# Changes to a minibinder against a Nitrosomonas rhamnosyltransferase

The target was a rhamnosyltransferase from Nitrosomonas, or possibly one domain of it.

Target sequence: MHEISASVFINSRREEKPKVRYSKPGHLSPTYARPICLFCSFDEKSVIRKNVYYYLSELKLAGFDIIFISSSEMILDTELKEFSKLYIRIIIRENRGYDFYGWKVGLQEYPQYHLHRALLLANDSVLGPFQY

Starting binder: MKFKKVVIIYFIFFFLLDGGDSSEEPLEFVLEIKSDDDLDKMLDEADDVQKEAKEKIENGETEDISKETIKKFKKIFKKYSKPLN

Predicted structure:
Amino acid sequence: MHEISASVFINSRREEKPKVRYSKPGHLSPTYARPICLFCSFDEKSVIRKNVYYYLSELKLAGFDIIFISSSEMILDTELKEFSKLYIRIIIRENRGYDFYGWKVGLQEYPQYHLHRALLLANDSVLGPFQY
Amino acid sequence: MKFKKVVIIYFIFFFLLDGGDSSEEPLEFVLEIKSDDDLDKMLDEADDVQKEAKEKIENGETEDISKETIKKFKKIFKKYSKPLN
């Protein structure tokens, strides 16, 4: 009826449609009985680092479907050949805002999140100089 | 629409410490969010808090921004969630 319109109206109250540079399915299909993870990531050289690869692998093994949300400028298809086996979708977004903005983009681009059993919002948090 | 899901927010919020220690542990919040509308509002408010904290750091305003920001996150998340059980 009109309840869907109200939800869409609330989302459009923000500044505008999120700036998605592109969105592409991965090798996995969604399984809604699984929880869904929206994973925000950034790498200044647009490379998939080993720790990110490991993190997603562990999430997949734990039974999560994964939406990989990256604010990196451009991740080459050669970087994604094996990495895309870990997620159901990759979203490359405008590098504007931080983790909470990226998660909002993911929810807007993957409205099926509400069909999943649970929602995990996670990041790799490589924003500044530090290490262990 | 009724959205009764456990939402787990598991993230690392780094203070952009100049050469500083980041003994930051991941922040974990386990929330039961009552609706999609509440989830959306919660993320909007948290985004505003994160933006404000970033601006203060860039302006060199205070070194205790992380504790203040974490308190603001906890208040926001409590506002839109209910206890699990």

All structures and differences in binding described here were predicted by computation, not measured.

## Around the target's helical face

Round 1 combined F11L on the binder's strand, Q50D on its first helix and F73I on its second. All three original residues touched target F100, with F11 also reaching target W103, and Q50 target Y98. Taking on these changes left predicted binding about the same, so the starting design remained the incumbent. D50 and I73 still met F100, while L11 kept only W103. Binder L43 traded F100 for target L121, and binder D47 picked up target Y101, so gains may have offset losses.

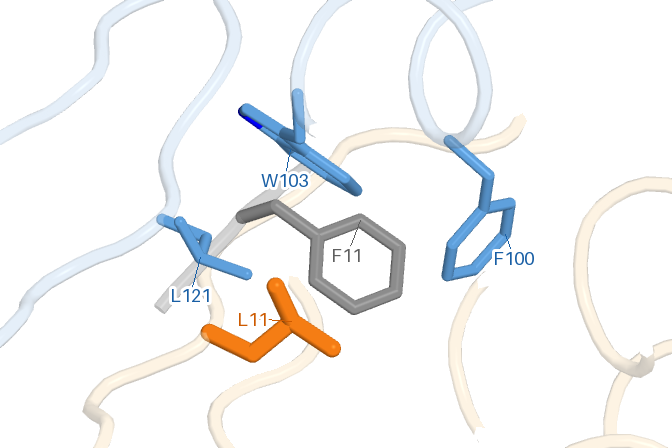
F11L beside target F100, W103 and L121, with the old binder laid onto the new pose; the old side chain is gray, the new one orange and target residues blue. These views use one predicted model apiece and draw its polar contacts as dashes; the description keeps to bonds found in a majority of the models.

Round 2 made D40F on the first helix, where the aspartate had formed a salt bridge with target K104. Against the incumbent, this variant won on predicted affinity and was carried forward. The phenylalanine lay against target K104, L107 and Q108. Elsewhere, binder F14 found target L127, and binder L43 left target F100. Covering the leucine and the aliphatic stems of its neighbors was probably worth more than the salt bridge, as surface ion pairs compete with water.

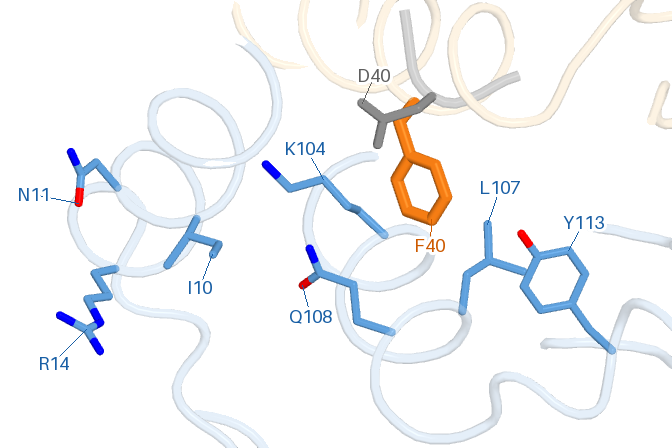
D40F with target K104, L107, Q108 and Y113 among the surrounding residues.

## The paired strand and the adjoining loop

Round 3 tried Y10I. The binder's tyrosine had rested on target L120 and shared a backbone hydrogen bond with target L121. The effect on predicted binding was neutral, and the change was set aside. Isoleucine preserved both interactions, suggesting that the ring was dispensable.

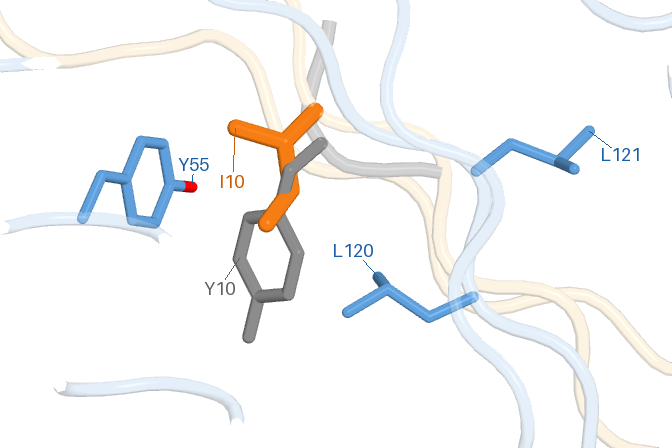
Y10I beside target Y55, L120 and L121.

Round 4 lengthened a strand side chain that touched target L119, with V7L. The predictions put it level with the incumbent, which stayed. Leucine reached target L121 as well, but the binder repositioned and its F14 left target L127. The added nonpolar contact apparently brought no net benefit.

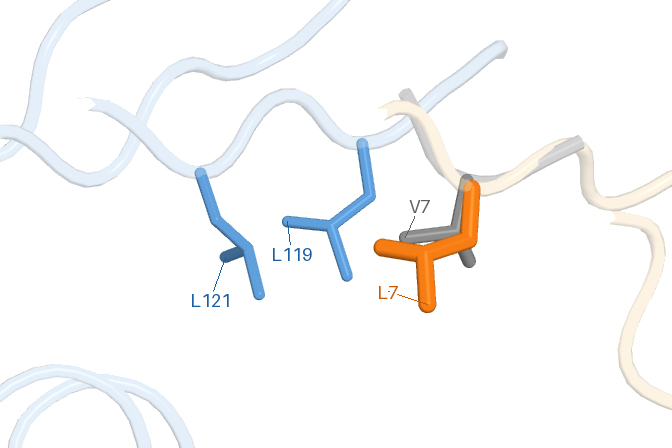
V7L next to target L119 and L121.

Round 5 introduced Y10E, putting a charge where tyrosine had met target L120 and the backbone of L121. Computed binding remained comparable, and tyrosine was retained. Glutamate kept the backbone bond and exchanged the L120 contact for a hydrogen bond to target Y55, while binder F14 lost target L127. This position seemed to work mainly through its backbone.

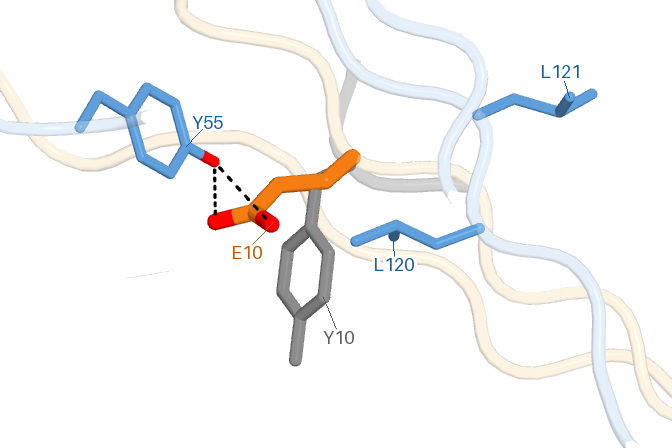
Y10E with target Y55, L120 and L121.

Round 6 used I9V to trim a strand residue lying against target L121. With this change the binder was expected to bind about as well as before, and it was not adopted. Valine only grazed L121, the binder settled differently, and its F14 came away from target L127. The contacts did not explain why these losses went unpunished.

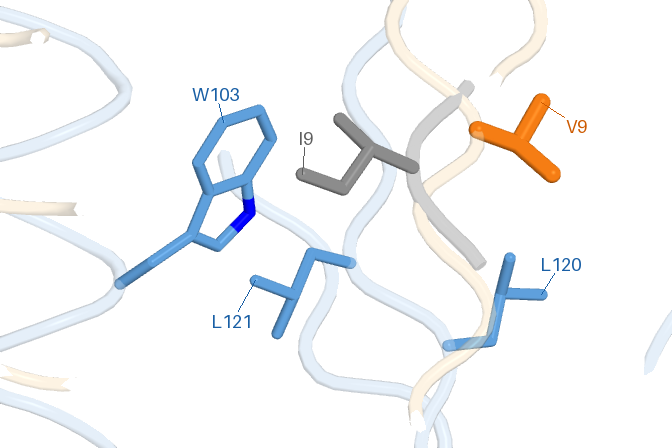
I9V near target W103, L120 and L121.

Round 7 brought together I8L, Y10F and E58L. Binder I8 had paired with the backbone of target L119 and L121, Y10 had met target L120 and L121, and E58 on the first helix had brushed target Y98. The variant tied with the incumbent on predicted affinity and was dropped.

The strand nevertheless sat differently. Binder F10 now faced target F100 and W103, and L8 touched target L121 without its former backbone bonds. Binder V7 paired with target L119, while binder V6 leaned on L119 and L121. L58 had no lasting partner, binder F14 left target L127, and binder Q50 lost its bond to the backbone of target D99. This looked like a slip in strand register, which a run of similar hydrophobic residues could plausibly accommodate.

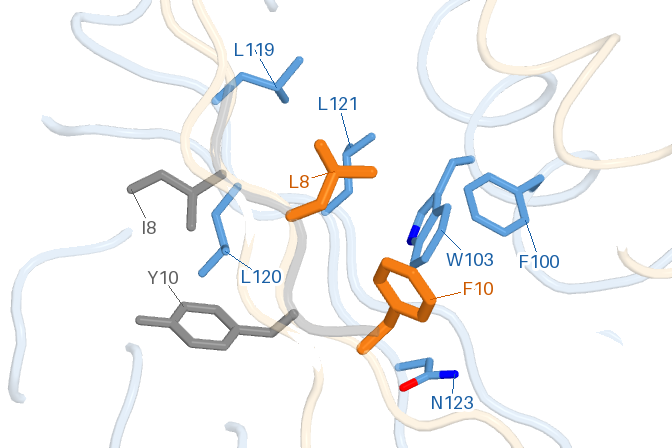
Y10F and I8L among target F100, W103, L119, L120, L121 and N123.

Round 8 placed F15H in the loop after the strand, at a position without a consistent partner on the target. Its modelled effect on binding was neutral, and the incumbent stood. Histidine found no partner either, which probably accounted for the tolerance, although binder K5 gained contact with target H114 and binder V6 a backbone bond with target L119.

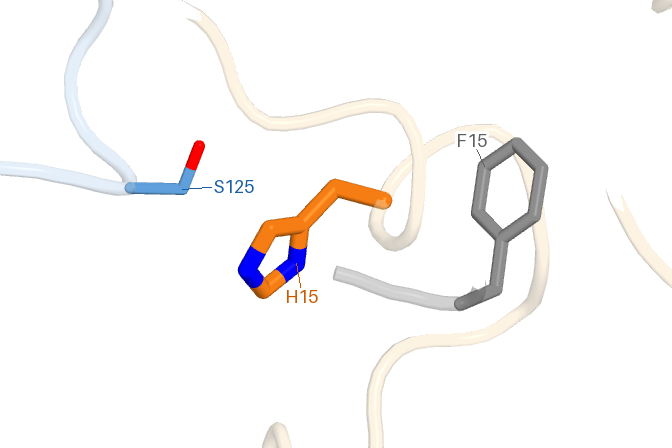
F15H near target S125, with the old binder superposed on the new pose.

Round 9 made F11Y, adding a hydroxyl to the binder ring that sat against target F100 and W103. This registered as no change in predicted binding and was not kept. Tyrosine held both aromatic neighbors and also reached target D99, while binder F14 lost target L127. The ring common to both residues was presumably doing the same job.

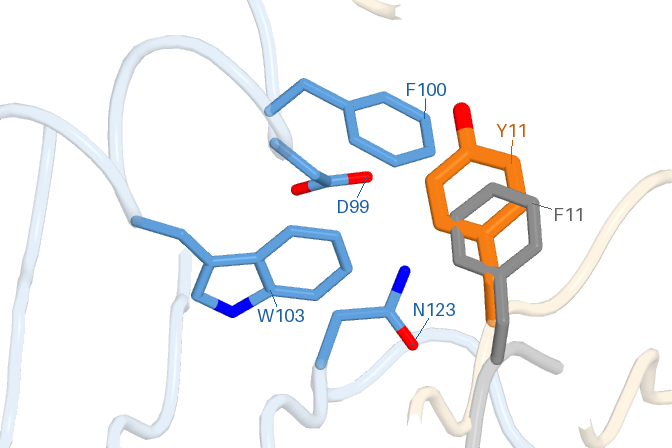
F11Y with target D99, F100, W103 and N123.

Round 10 tested I12P at the start of the loop, where isoleucine had touched target S125 and V126. Predicted binding stayed comparable, so isoleucine remained. Proline merely skimmed target N123. The binder moved, its V6 gaining a backbone bond to target L119 and its F14 leaving target L127. Either the loop contacts mattered little or the added strand pairing compensated.

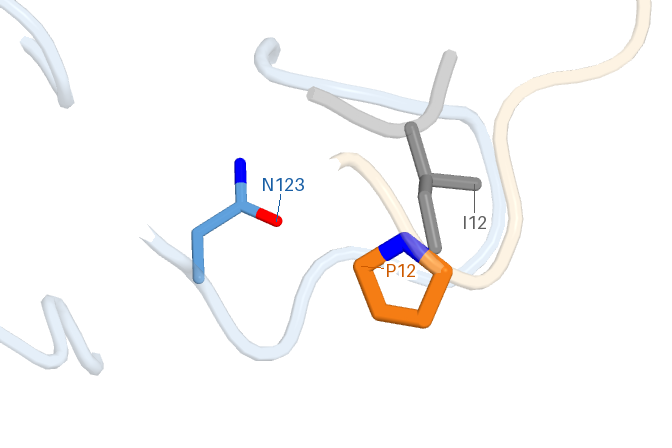
I12P beside target N123, with the old binder overlaid on the new pose.

## The patch around target Y98

Round 11 reversed a charge on the first helix with K54E, where lysine had lain against target Y98. The swap was predicted to leave binding much as it was, and it went no further. Glutamate still touched Y98, suggesting that the contact relied on the side chain's carbons more than its charge. Binder F14 lost target L127, and binder Q50 its bond to the backbone of target D99.

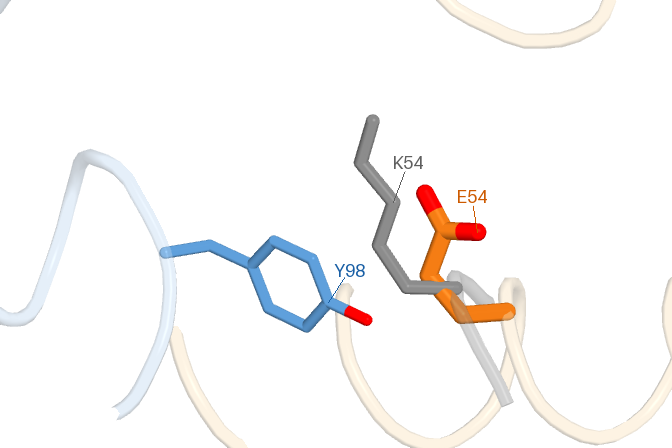
K54E next to target Y98.

Round 12 made Q50E, one helical turn away. The glutamine had touched target Y98 and F100 and hydrogen-bonded to target D99 and to the backbone of D99 and F100. This variant beat the incumbent on computed affinity and replaced it.

Glutamate kept both backbone bonds and nestled against all three residues. Binder L43 regained target F100, while binder F14 left target L127. A carboxylate is a strong acceptor for the exposed amides at the start of a helix, which may have outweighed the nearby negative charge of D99. The shorter aspartate in round 1 had made no such bonds, though other changes accompanied it.

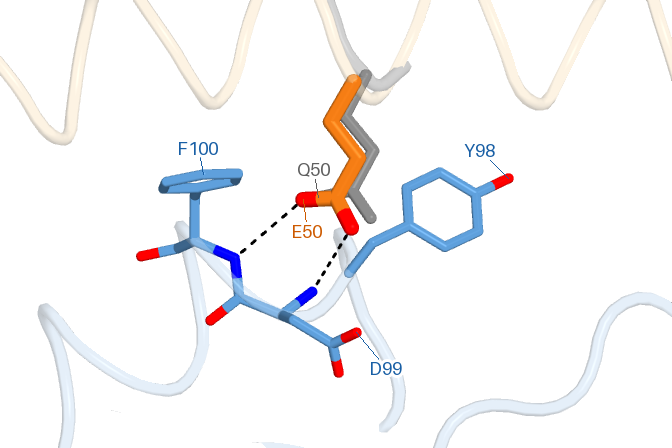
Q50E with target Y98, D99 and F100.

## The strand and the flanks of the interface

Round 13 applied Y10L to the incumbent, which now carried D40F and Q50E. Here the tyrosine's contact was its backbone bond to target L121. The predicted effect was neutral, and Y10 stayed. Leucine made only glancing contact with L121, so even that bond appeared expendable on its own.

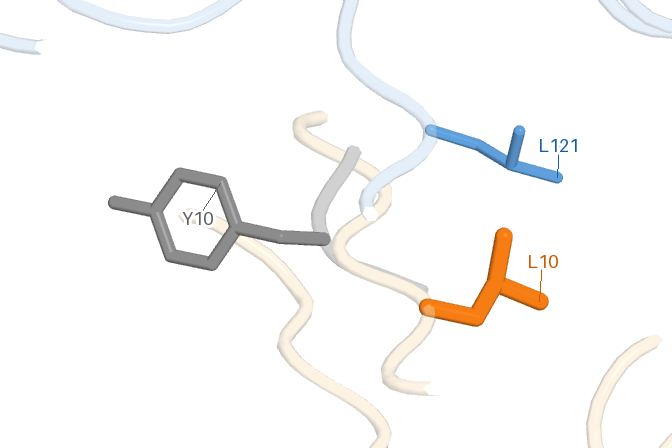
Y10L beside target L121, with the old binder superposed on the new pose.

Round 14 tried E63K, at a binder loop position with no regular contact with the target. It came out even with the incumbent in modelled binding and was left behind. Lysine made no lasting contact either, and the site was probably too remote for its charge to matter.

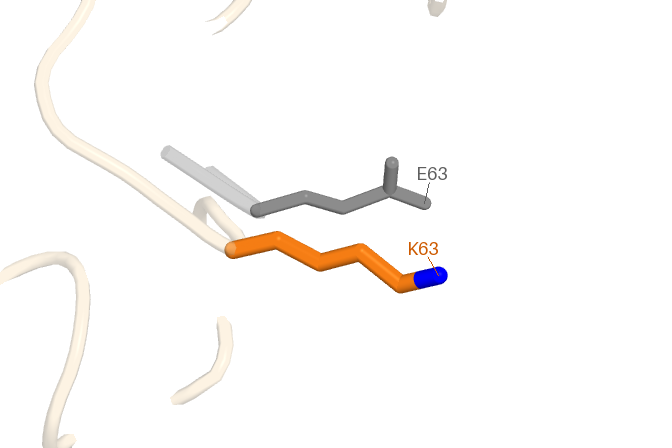
E63K with the old binder overlaid on the new pose and no target residue near enough to draw.

Round 15 combined F3M, K5E and E58P. Binder F3 had brushed target H114, and E58 had hydrogen-bonded to target Y98. K5, on the strand, had touched target H114 and A118 and bonded to the backbone of H114 and H116. Predicted binding deteriorated, and the incumbent stayed.

None of the new residues held on to the target. The binder shifted, its Y10 losing the backbone bond to target L121 and its L43 leaving target F100. A glutamate side chain cannot donate hydrogen bonds to carbonyls as lysine does, and proline tends to disrupt helices. Either could have contributed, but no single change could be blamed.

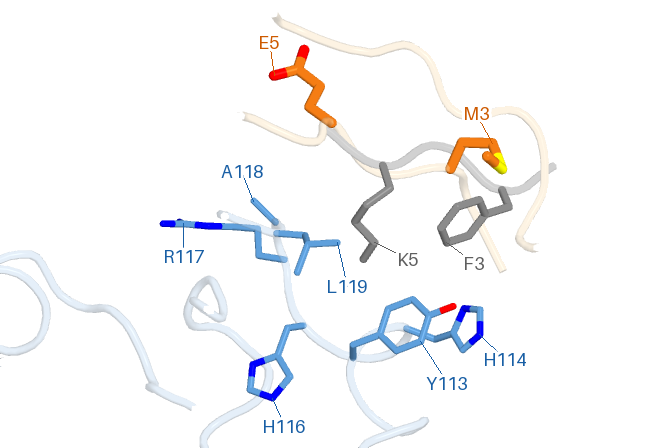
K5E and F3M near target Y113, H114, H116, R117, A118 and L119.

Round 16 made V6T, at a strand position paired with the backbone of target L119. With threonine there, the expected result was no change in binding, and valine was kept. The backbone bond survived, probably because threonine is also beta-branched and comfortable in a strand.

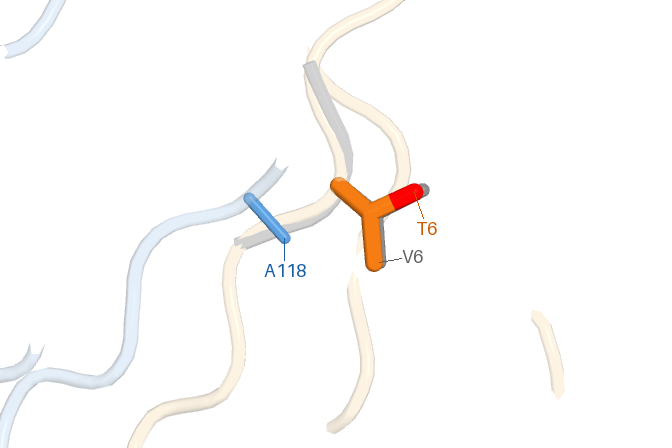
V6T beside target A118.

Round 17 joined K5L, D36K and K54M. Binder K5 had engaged target H114, H116 and A118. On the first helix, D36 had touched and hydrogen-bonded to target Y113, and K54 had rested on target Y98. The variant won on predicted affinity and became the incumbent.

L5 now lay against target Y113 and L119, K36 touched and hydrogen-bonded to H114, and M54 stayed on Y98. Binder F3 also settled onto H114, and binder L39 onto Y113. A larger nonpolar cluster around Y113 was a plausible cause, as was methionine's suitability for an aromatic face, but none of these changes was tested alone. The hydrogen bonds from K5 were evidently replaceable.

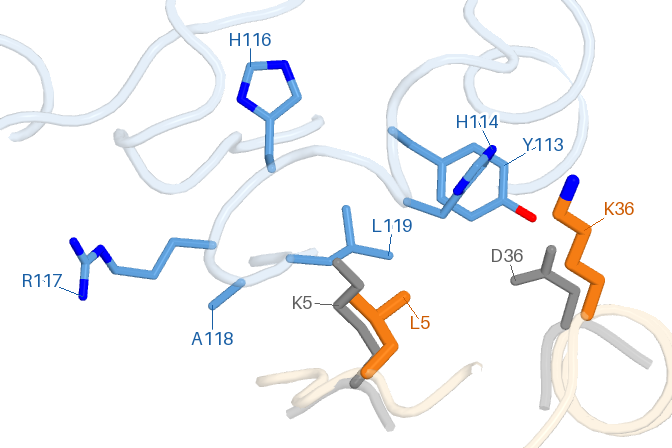
K5L and D36K near target Y113, H114, H116, R117, A118 and L119.

Round 18 altered the first helix with A46S, D47L and E58K. The old residues had touched target F100, Y101 and, faintly, Y98, respectively. The predictions showed no real change from the incumbent, which was retained. S46 kept F100, L47 spanned F100 and Y101, and K58 only skirted target Y98 and Y132. Binder E50 no longer pressed against target D99. The leucine's broader contact may have been offset by placing a polar serine against F100.

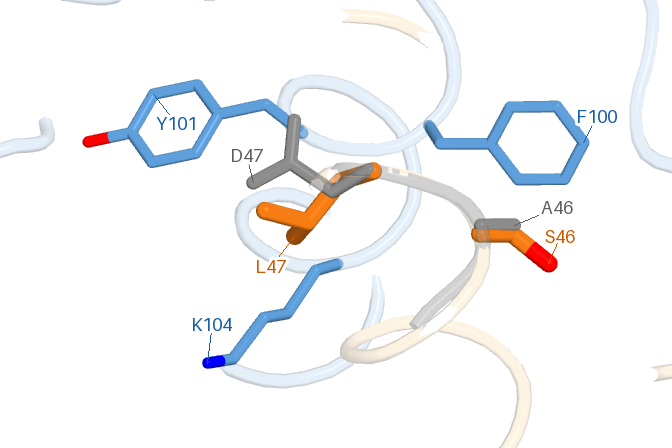
D47L and A46S with target F100, Y101 and K104.

## The interface as a whole

The best design came from round 17 and carried K5L, D36K, D40F, Q50E and K54M. It was predicted to bind far better than the starting design, and its interface was modelled with confidence.

Final binder: MKFKLVVIIYFIFFFLLDGGDSSEEPLEFVLEIKSKDDLFKMLDEADDVEKEAMEKIENGETEDISKETIKKFKKIFKKYSKPLN

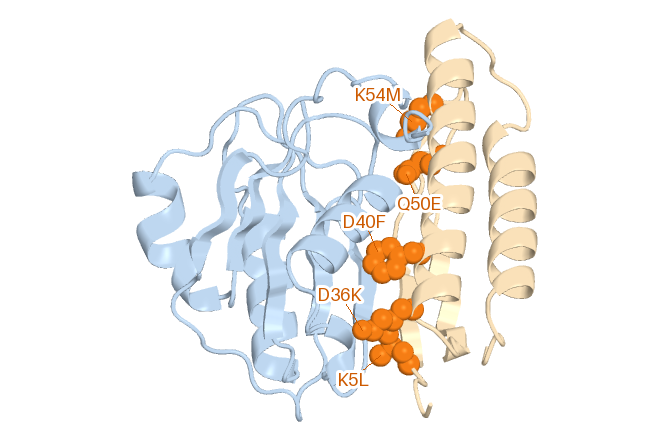
The whole final complex, with the target pale blue, the binder pale orange and side chains that differ from the start as orange spheres.

The predictions favored a binder that paired a strand with target L119 and L121, through the backbone of positions 6, 8 and 10, and covered the adjoining surface with nonpolar side chains. Binder L5, V7, I9 and F11 together lay over target Y113, L119, L121, W103 and F100, and binder L43, A46, F73 and F77 also surrounded F100.

The clearest preferences, each isolated by a single change, were on the first helix: phenylalanine at 40 against target K104, L107 and Q108, and glutamate at 50 to accept backbone hydrogen bonds from target D99 and F100. Leucine at 5, lysine at 36 and methionine at 54 were favored as a set. Binder position 10 tolerated varied side chains, and neither conservative strand changes nor changes at loop positions 12, 15 and 63 offered a gain. The combination to avoid, by these predictions, was methionine at 3, glutamate at 5 and proline at 58, which gave up contacts at both ends of the interface, near target H114 and Y98.